Mutations in an antibody Fv modelled against a Beijerinckiaceae acylphosphatase

Target acylphosphatase: MTGAKWIVRVRIGGRVQGVGFRAWTEKEANARGIEGWVRNRSNGEVEALFAGPRDAVEALCAACWRGPAHAWVESVEIVEADAATLGGRSVGSGFRQIATI

Starting Fv: VH: EVQLQESGPSLVKPSQTLSLTCSVTGDSVTKNEYSWIRKFPGNKLEYMGYIMGLGFTIYHPSLKSRISITRDTSKNQYYLQLNSVTTEDTATYYCASLNRGVWGAGTTVTVSS VL: DIVLTQSPATLSVTPGDSVSLSCRASQSIYSKLHWYQQKSHESPRLLIKYASSLQSGIPSRFSGSGSGTDFTLSINSVETEDFGMYFCQQGYSVLDTFGGGTKLEIK

Predicted starting complex, target first:
Amino acid sequence: MTGAKWIVRVRIGGRVQGVGFRAWTEKEANARGIEGWVRNRSNGEVEALFAGPRDAVEALCAACWRGPAHAWVESVEIVEADAATLGGRSVGSGFRQIATI
Amino acid sequence: EVQLQESGPSLVKPSQTLSLTCSVTGDSVTKNEYSWIRKFPGNKLEYMGYIMGLGFTIYHPSLKSRISITRDTSKNQYYLQLNSVTTEDTATYYCASLNRGVWGAGTTVTVSS
Amino acid sequence: DIVLTQSPATLSVTPGDSVSLSCRASQSIYSKLHWYQQKSHESPRLLIKYASSLQSGIPSRFSGSGSGTDFTLSINSVETEDFGMYFCQQGYSVLDTFGGGTKLEIK
Repeated sequence: MTGAKWIVRVRIGGRVQGVGFRAWTEKEANARGIEGWVRNRSNGEVEALFAGPRDAVEALCAACWRGPAHAWVESVEIVEADAATLGGRSVGSGFRQIATI
Repeated sequence: EVQLQESGPSLVKPSQTLSLTCSVTGDSVTKNEYSWIRKFPGNKLEYMGYIMGLGFTIYHPSLKSRISITRDTSKNQYYLQLNSVTTEDTATYYCASLNRGVWGAGTTVTVSS
Repeated sequence: DIVLTQSPATLSVTPGDSVSLSCRASQSIYSKLHWYQQKSHESPRLLIKYASSLQSGIPSRFSGSGSGTDFTLSINSVETEDFGMYFCQQGYSVLDTFGGGTKLEIK
């Protein structure tokens, strides 16, 4: 699909690992039709790439400030991502969890 | 070490626009959730809305038709505009980063003829 | 729209008394409730995050408990510096809300 897909990279800090954050993100992203991925980082953060309509991406970013029930989110850093450089994905690839790095 | 400071007029006439500035030090205005909160006479607190990330905003439904929260990343500031004020908008206005528990000192704004 | 109801509205005590302040949420917010103190002419100060996590620099006479819908802030042996307003705030929904406050005043 060509067109208006907006892509952001998100880094989420706090007590965010071991609380179901990745599974929660996958569920929320799929419910909003957002493509991309989510993973844990060895530094304790959760990192994600969100690709989709701007309003849907904005809503998911706002939801990340709350997270799943047992998360304690202290930061959500959002930067625009370049599909060619940082996180481009084929249209229709869905949203999934990927390996910790 | 995050610090927030409100600035703006202390008196605004009914029907005008209330404009306030929050200066942020010790953190980037793009890195966190930054909000406006007001305290009415009688100590009632109202969460007005916030700005985050790449300029995304969420507003209290009761204010949605007349509120705007914006920012200037080069100055590390964010702003409140509240249109068409009435005397019921008289309050102390705070900028805050609630996930960190940090509030500005507050600025009292009176809406009066 | 999550409503937080604080009780009592006012609590008059003598220094040295121990007190409990209540905050009740209209729906489960798990442990995503925070407590603030606001003294006269000061900005609010965060005391407790996530129902029970005491913040750095806050005296150990403060403690929080509860989950779901019922939450308590306890002050063991109130000191003169503790008088002021206490607010609860939920961080569960996308748009936060505050309780109506409890005024802790000297008897």

The site spans a helix carrying Glu58, Cys61, Ala62, Trp65 and Arg66, the loop that follows it, and strand residues including Trp6, Trp72 and Ile78. The heavy chain lies mainly against the helix and neighbouring strands, while the light chain meets Arg66, the loop and Trp72. Binder residues carry the prefix H: or L:, and unprefixed residues are the target's. Numbering is sequential along each chain.

Every structure and outcome here reflects a computer model's view of the interface, not an experiment. Each variant is built on and compared with the baseline, the best design up to that point.

Variant 1. Is H:E33D good or bad for predicted binding? Result: Bad. In CDR-H1, H:Glu33 rests against Trp65 and forms a salt bridge with Arg66. Aspartate keeps the charge and the Trp65 contact, but the bridge disappears, probably because the side chain is one carbon shorter. The baseline stays.

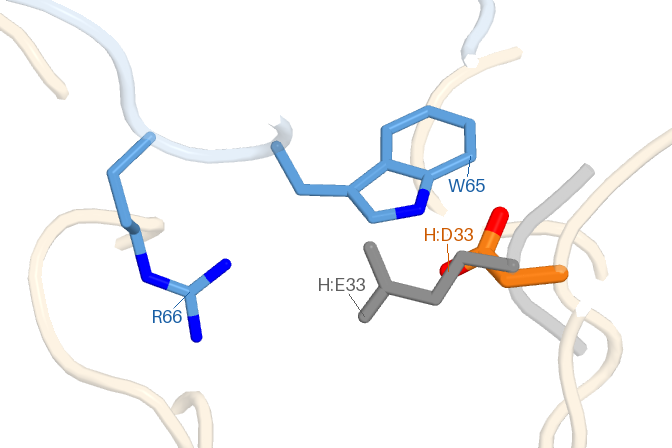
H:E33D beside Trp65 and Arg66, with the old side chain in gray, the new one in orange and target residues in blue. Throughout, dashed lines are the polar contacts of just the one model drawn; only those that persist from model to model count as bonds in the text.

Variant 2. Does H:E33D with H:L54D retain less predicted affinity than the baseline? Result: Yes, far less. H:Leu54, in CDR-H2, normally lies against Trp6, Ile78, Val79 and Glu80, and the model cannot place the variant reliably. The drop exceeds that of H:E33D alone, suggesting that a carboxylate is unwelcome on this largely nonpolar patch. Neither mutation is kept.

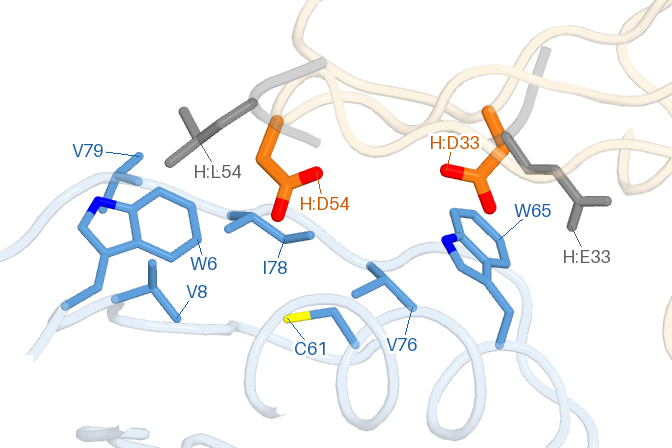
H:L54D and H:E33D overlaid on the baseline pose, with target residues including Trp6, Trp65, Ile78 and Val79.

Variant 3. Briefly, what do L:Y30R and L:S93R do to predicted binding? Result: They impair it severely. L:Tyr30 in CDR-L1 covers Ala69, and the backbone of L:Ser93 in CDR-L3 hydrogen-bonds to Arg66. No dependable complex emerges with the arginines. Extra positive charge near Arg66 may be repelled, or the lost ring may matter. Both mutations are dropped.

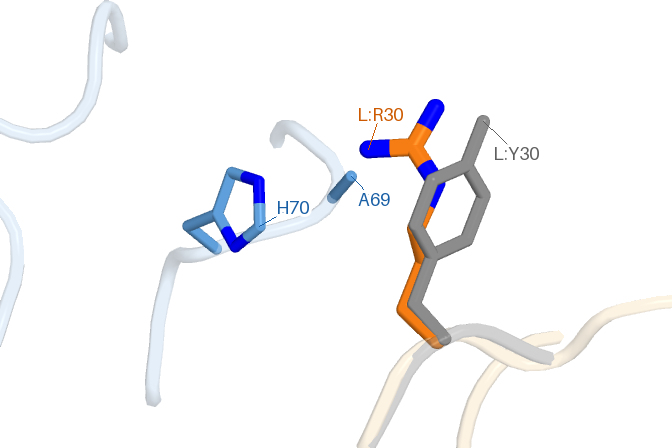
L:Y30R overlaid on the baseline pose, near Ala69 and His70.

Variant 4. Is predicted binding better after H:E33D with L:Y50F, or not? Result: Not. It is far worse. L:Tyr50 in CDR-L2 leans on Trp72 and hydrogen-bonds to the Val73 backbone, which phenylalanine's side chain cannot do. The variant's position on the target is uncertain. Weakening a polar anchor on each chain at once may explain this, and the pair is discarded.

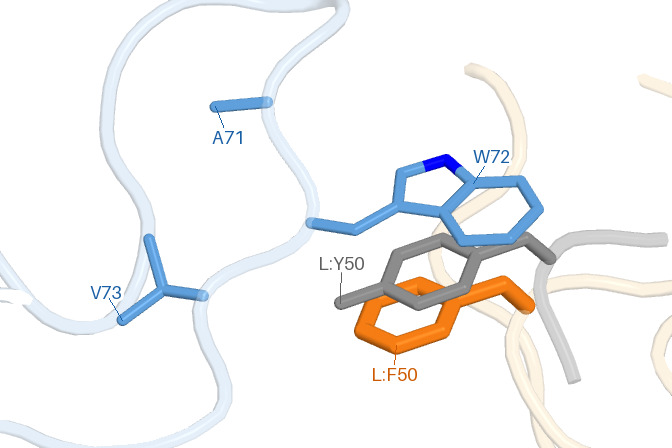
L:Y50F with Ala71, Trp72 and Val73.

Variant 5. Which word fits the predicted binding of H:F56P, stronger or weaker? Result: Weaker, by a wide margin. The ring of H:Phe56 in CDR-H2 sits among Trp6, Glu58, Cys61 and Ile78, bridging helix and strands. With proline, the model finds no convincing arrangement. Proline probably leaves that space unfilled and may also distort the CDR, so phenylalanine stays.

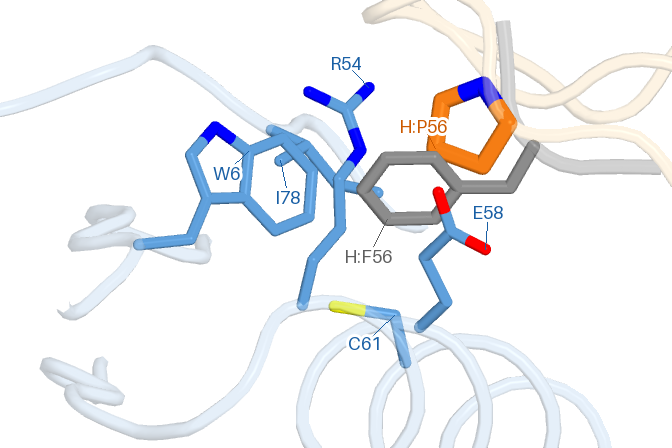
H:F56P with Trp6, Arg54, Glu58, Cys61 and Ile78.

Variant 6. Is L:Y50F alone good or bad for predicted binding? Result: Bad. The new ring still meets Trp72 and also touches Ala71, while L:Lys49 gains a contact with Trp72. However, the hydrogen bond to Val73 goes, as does the one from the L:Gly91 backbone to Arg66. The added packing apparently fails to repay these losses, and tyrosine is retained.

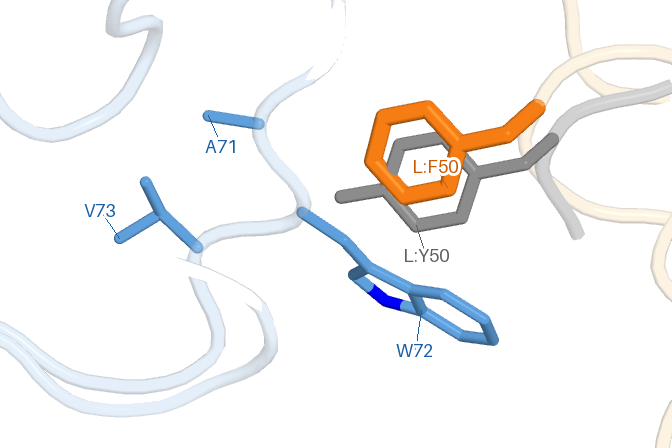
L:Y50F beside Ala71, Trp72 and Val73.

Variant 7. Does H:L54F with H:F56E retain less predicted affinity than the baseline? Result: Yes, much less. Both original side chains cover Trp6 and Ile78, and their replacements yield no trustworthy complex. Glutamate would bring negative charge near Glu58, and the larger ring at H:54 could crowd the strands. The two effects cannot be separated, and neither mutation is kept.

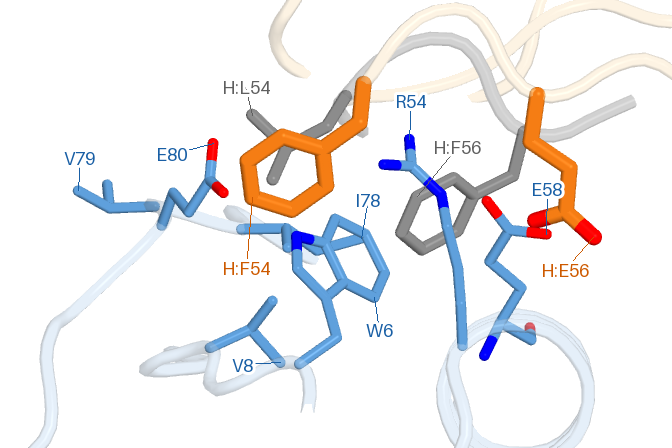
H:L54F and H:F56E among target residues including Trp6, Glu58, Ile78 and Glu80.

Variant 8. In short, how do H:L54Q and L:Y50P affect predicted binding? Result: They impair it greatly. Glutamine puts a polar amide where leucine meets Trp6 and Ile78, while proline removes both the ring against Trp72 and the hydroxyl that reaches Val73. The model no longer settles on a placement, plausibly because two separate patches suffer together. The baseline stands.

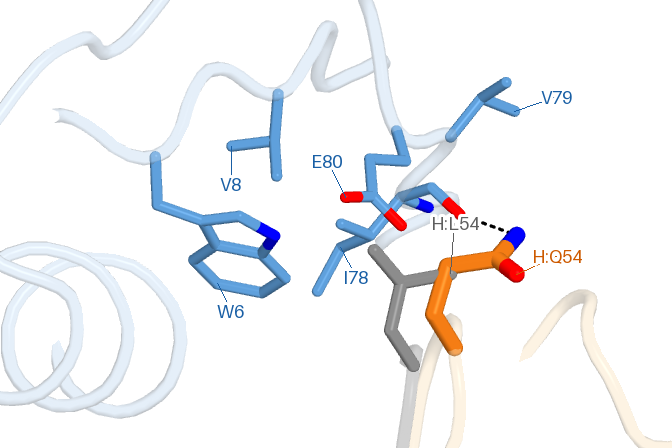
H:L54Q with Trp6, Val8, Ile78, Val79 and Glu80.

Variant 9. Is predicted binding better after H:L54M with H:F56D, or not? Result: No, it is far worse. The baseline's contacts around Trp6 and Ile78 give way to an unreliable model. Methionine preserves leucine's nonpolar character, so suspicion falls more on the short, charged aspartate near Glu58, although it is not tested alone. Both are dropped.

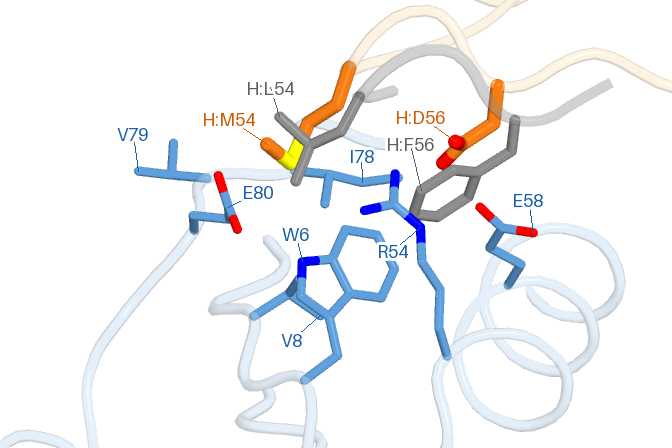
H:L54M and H:F56D among target residues including Trp6, Glu58, Ile78 and Val79.

Variant 10. Is the predicted binding of H:I58P with L:S53G stronger or weaker? Result: Much weaker. H:Ile58 in CDR-H2 touches Ala62, and L:Ser53 in CDR-L2 touches Trp72. The variant cannot be positioned with confidence. Such modest contacts hardly explain so large a fall, but proline restricts a backbone and glycine loosens one, so the CDR shapes may change. Neither is adopted.

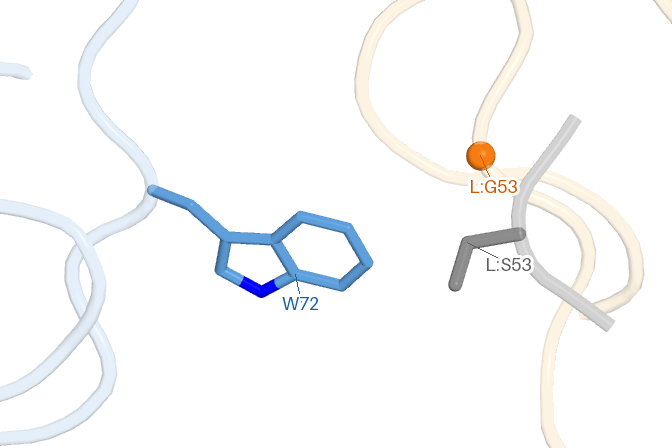
L:S53G beside Trp72.

Variant 11. Are H:Y50K and H:F56N together good or bad for predicted binding? Result: Bad. H:Tyr50 in CDR-H2 only grazes Ala62, and its lysine replacement sits near the similarly charged Arg66. H:Asn56 merely brushes Glu58, giving up the ring's other contacts. H:Met52 also loses Cys61, and H:Leu54 loses Val79 and Glu80. Repulsion and looser packing could both contribute, and the baseline stays.

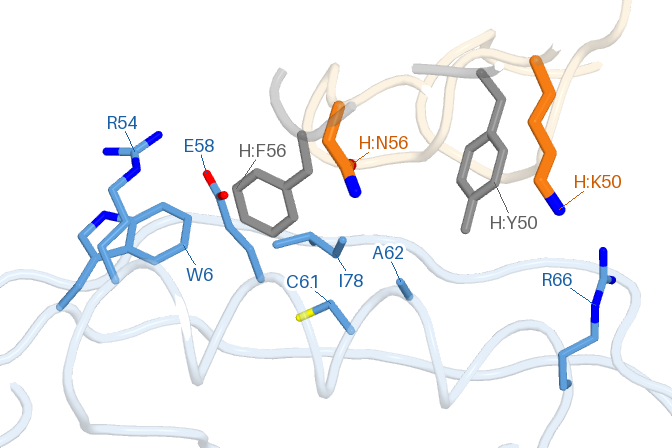
H:F56N and H:Y50K with target residues including Trp6, Glu58, Ala62 and Arg66.

Variant 12. Does L:K32Y retain less predicted affinity than the baseline? Result: Yes, far less. L:Lys32 in CDR-L1 hydrogen-bonds to the backbones of Arg66 and Pro68 and lies against Ala69. Its flexible chain and ammonium tip suit the carbonyls exposed where a helix ends. A rigid tyrosine ring probably cannot reproduce that fit, and no reliable complex is found. Lysine stays.

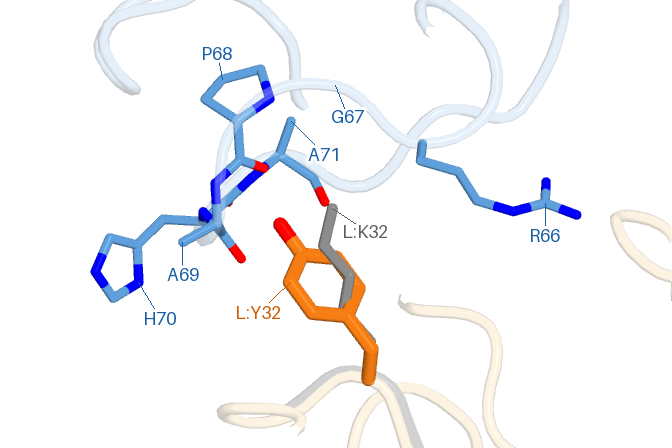
L:K32Y overlaid on the baseline pose, beside the target stretch from Arg66 to Ala71.

Variant 13. Briefly, what do H:M52I and L:S93Q do to predicted binding? Result: They have no clear effect. In CDR-H2, H:Ile52 touches Cys61, Ala62 and Trp65 just as methionine does. L:Gln93 keeps the hydrogen bond to Arg66, which comes from its backbone. Unchanged contacts fit the tie, and neither mutation is carried forward.

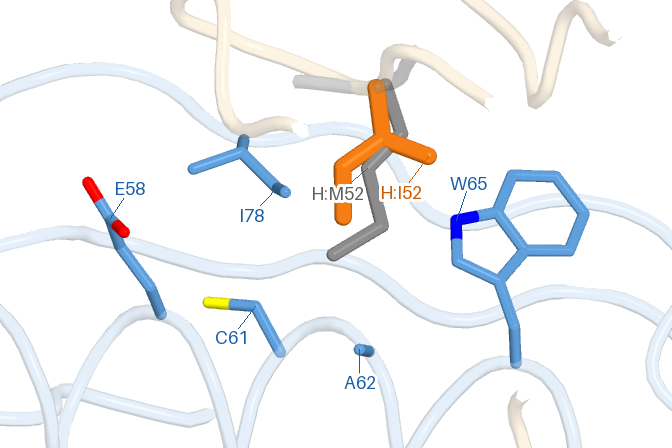
H:M52I with Glu58, Cys61, Ala62, Trp65 and Ile78.

Variant 14. Is predicted binding better after H:Y50F with H:F56Y, or not? Result: Not. It is worse. H:Phe50 lacks even tyrosine's faint touch on Ala62. H:Tyr56 meets Glu58 and Ala62 but leaves Trp6, Cys61 and Ile78, while H:Leu54 loses Val79 and H:Ile58 loses Ala62. The added hydroxyl may push the ring out of its nonpolar seat, though the paired mutation clouds that reading. Both are discarded.

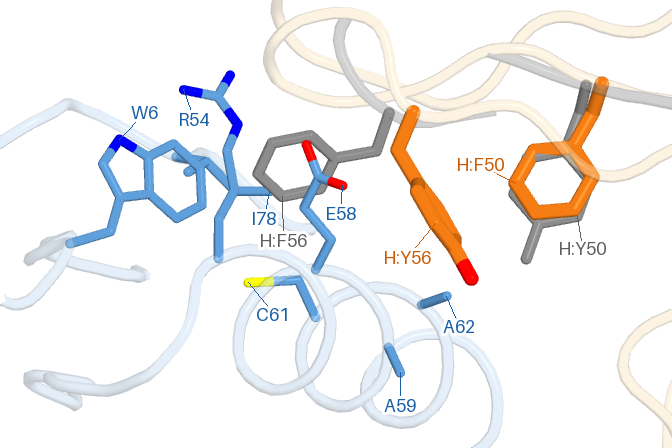
H:F56Y and H:Y50F with target residues including Trp6, Glu58, Cys61, Ala62 and Ile78.

Variant 15. Which describes the predicted binding of L:S31E with L:G91S, stronger or weaker? Result: Stronger. L:Ser31 in CDR-L1 has no consistent partner, whereas glutamate reaches Arg15 for a salt bridge and hydrogen-bonds to His70 and Trp72. In CDR-L3, L:Ser91 keeps glycine's backbone bond to Arg66. H:Met52 loses touch with Trp65. The new polar network is a plausible source of the gain, but neither mutation is tested alone. Both enter the baseline.

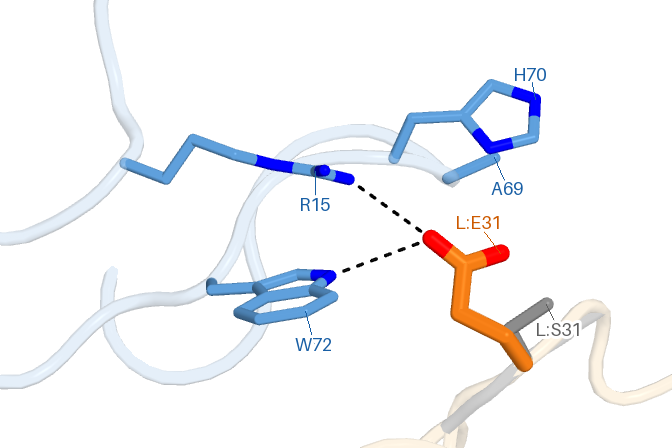
L:S31E with Arg15, Ala69, His70 and Trp72.

Variant 16. Is H:M52F good or bad for predicted binding? Result: Good. In this baseline, H:Met52 touches only Cys61 and Ala62. Phenylalanine keeps both, recovers Trp65 and adds Ile78. A broad ring seems to fill the space between helix and strand more fully than methionine or isoleucine does. The mutation is carried forward.

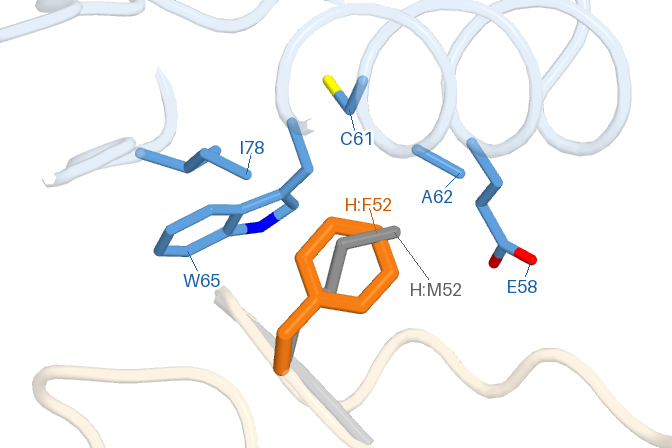
H:M52F with Glu58, Cys61, Ala62, Trp65 and Ile78.

Variant 17. Does H:E33L with H:I58V retain less predicted affinity than the baseline? Result: No, it holds more. By now H:Glu33 touches Trp65 without bridging to Arg66, so leucine keeps the contact and sacrifices no salt bridge. The smaller H:Val58 only skims Ala62. No added contact explains the gain, though replacing an unpaired charge beside tryptophan with a nonpolar group may help. Both mutations join the baseline.

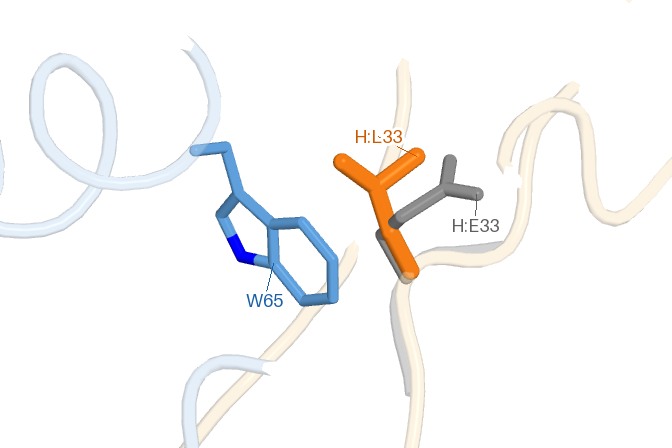
H:E33L beside Trp65.

Variant 18. In short, how do H:N32T and H:F56E affect predicted binding? Result: They impair it severely. In CDR-H1, H:Asn32 now just brushes Trp65, and threonine adds only a faint touch on Glu74. H:Glu56 abandons Trp6, Cys61 and Ile78 and sits against the negatively charged Glu58, while H:Leu54 loses Val79. Repulsion and lost packing at H:56 are the likelier causes. Neither mutation is kept.

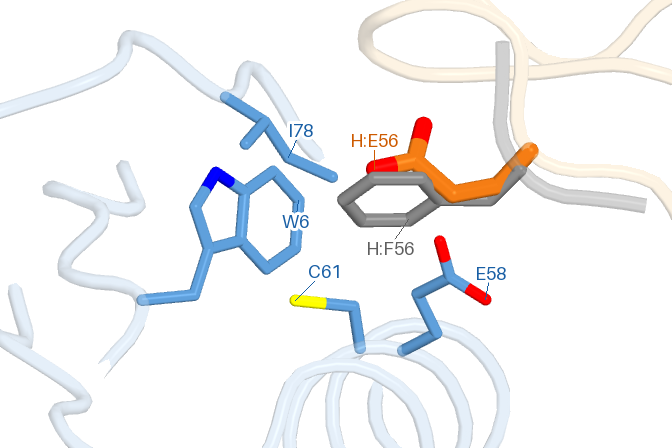
H:F56E with Trp6, Glu58, Cys61 and Ile78.

The best design is variant 17, which carries H:E33L, H:M52F, H:I58V, L:S31E and L:G91S. Its interface is modelled with confidence, and its predicted binding is far better than that of the starting Fv.

Final Fv: VH: EVQLQESGPSLVKPSQTLSLTCSVTGDSVTKNLYSWIRKFPGNKLEYMGYIFGLGFTVYHPSLKSRISITRDTSKNQYYLQLNSVTTEDTATYYCASLNRGVWGAGTTVTVSS VL: DIVLTQSPATLSVTPGDSVSLSCRASQSIYEKLHWYQQKSHESPRLLIKYASSLQSGIPSRFSGSGSGTDFTLSINSVETEDFGMYFCQQSYSVLDTFGGGTKLEIK

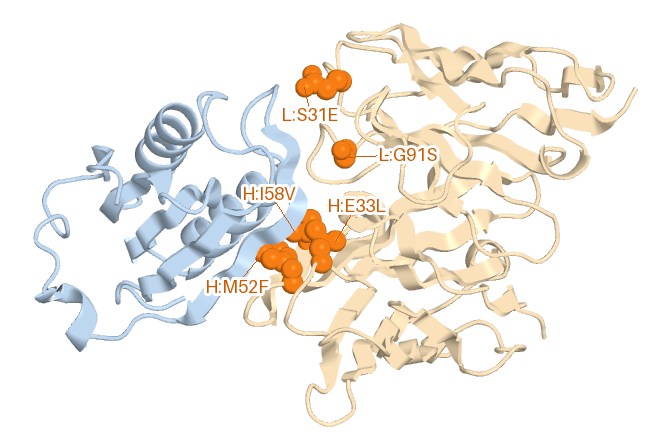
The whole final complex, with the target in pale blue, the binder in pale orange and side chains that differ from the start as orange spheres.

For this target, the predictions favor a nonpolar heavy-chain surface across the helix and strands. Phenylalanines at H:52 and H:56 share Cys61 and Ile78, leucine at H:54 covers Trp6 and Ile78 to Glu80, and leucine at H:33 meets Trp65. At the edges, H:Asn99 touches Trp65 and hydrogen-bonds to the Glu74 backbone, and H:Lys31 pairs with Glu77, though neither is tested by mutation.

On the light chain, they favor well-placed polar groups: lysine at L:32 for the backbones of Arg66 and Pro68, and glutamate at L:31 for Arg15, His70 and Trp72. Arg66 is also held by L:Asp96 and the backbones of L:Ser93 and L:Val94. L:Tyr30 covers Ala69, and L:Ser53 and L:Tyr50 meet Trp72. Tyrosine is preferred to phenylalanine at L:50, although its bond to Val73 is absent from the final model.

The predictions argue most directly against proline at H:56, tyrosine at L:32 and aspartate at H:33. With less certainty, because the mutations come in pairs, they also disfavor polar or acidic side chains at H:54 and H:56, added positive charge near Arg66, and proline or glycine at the other contact positions tried in CDR-H2 and CDR-L2.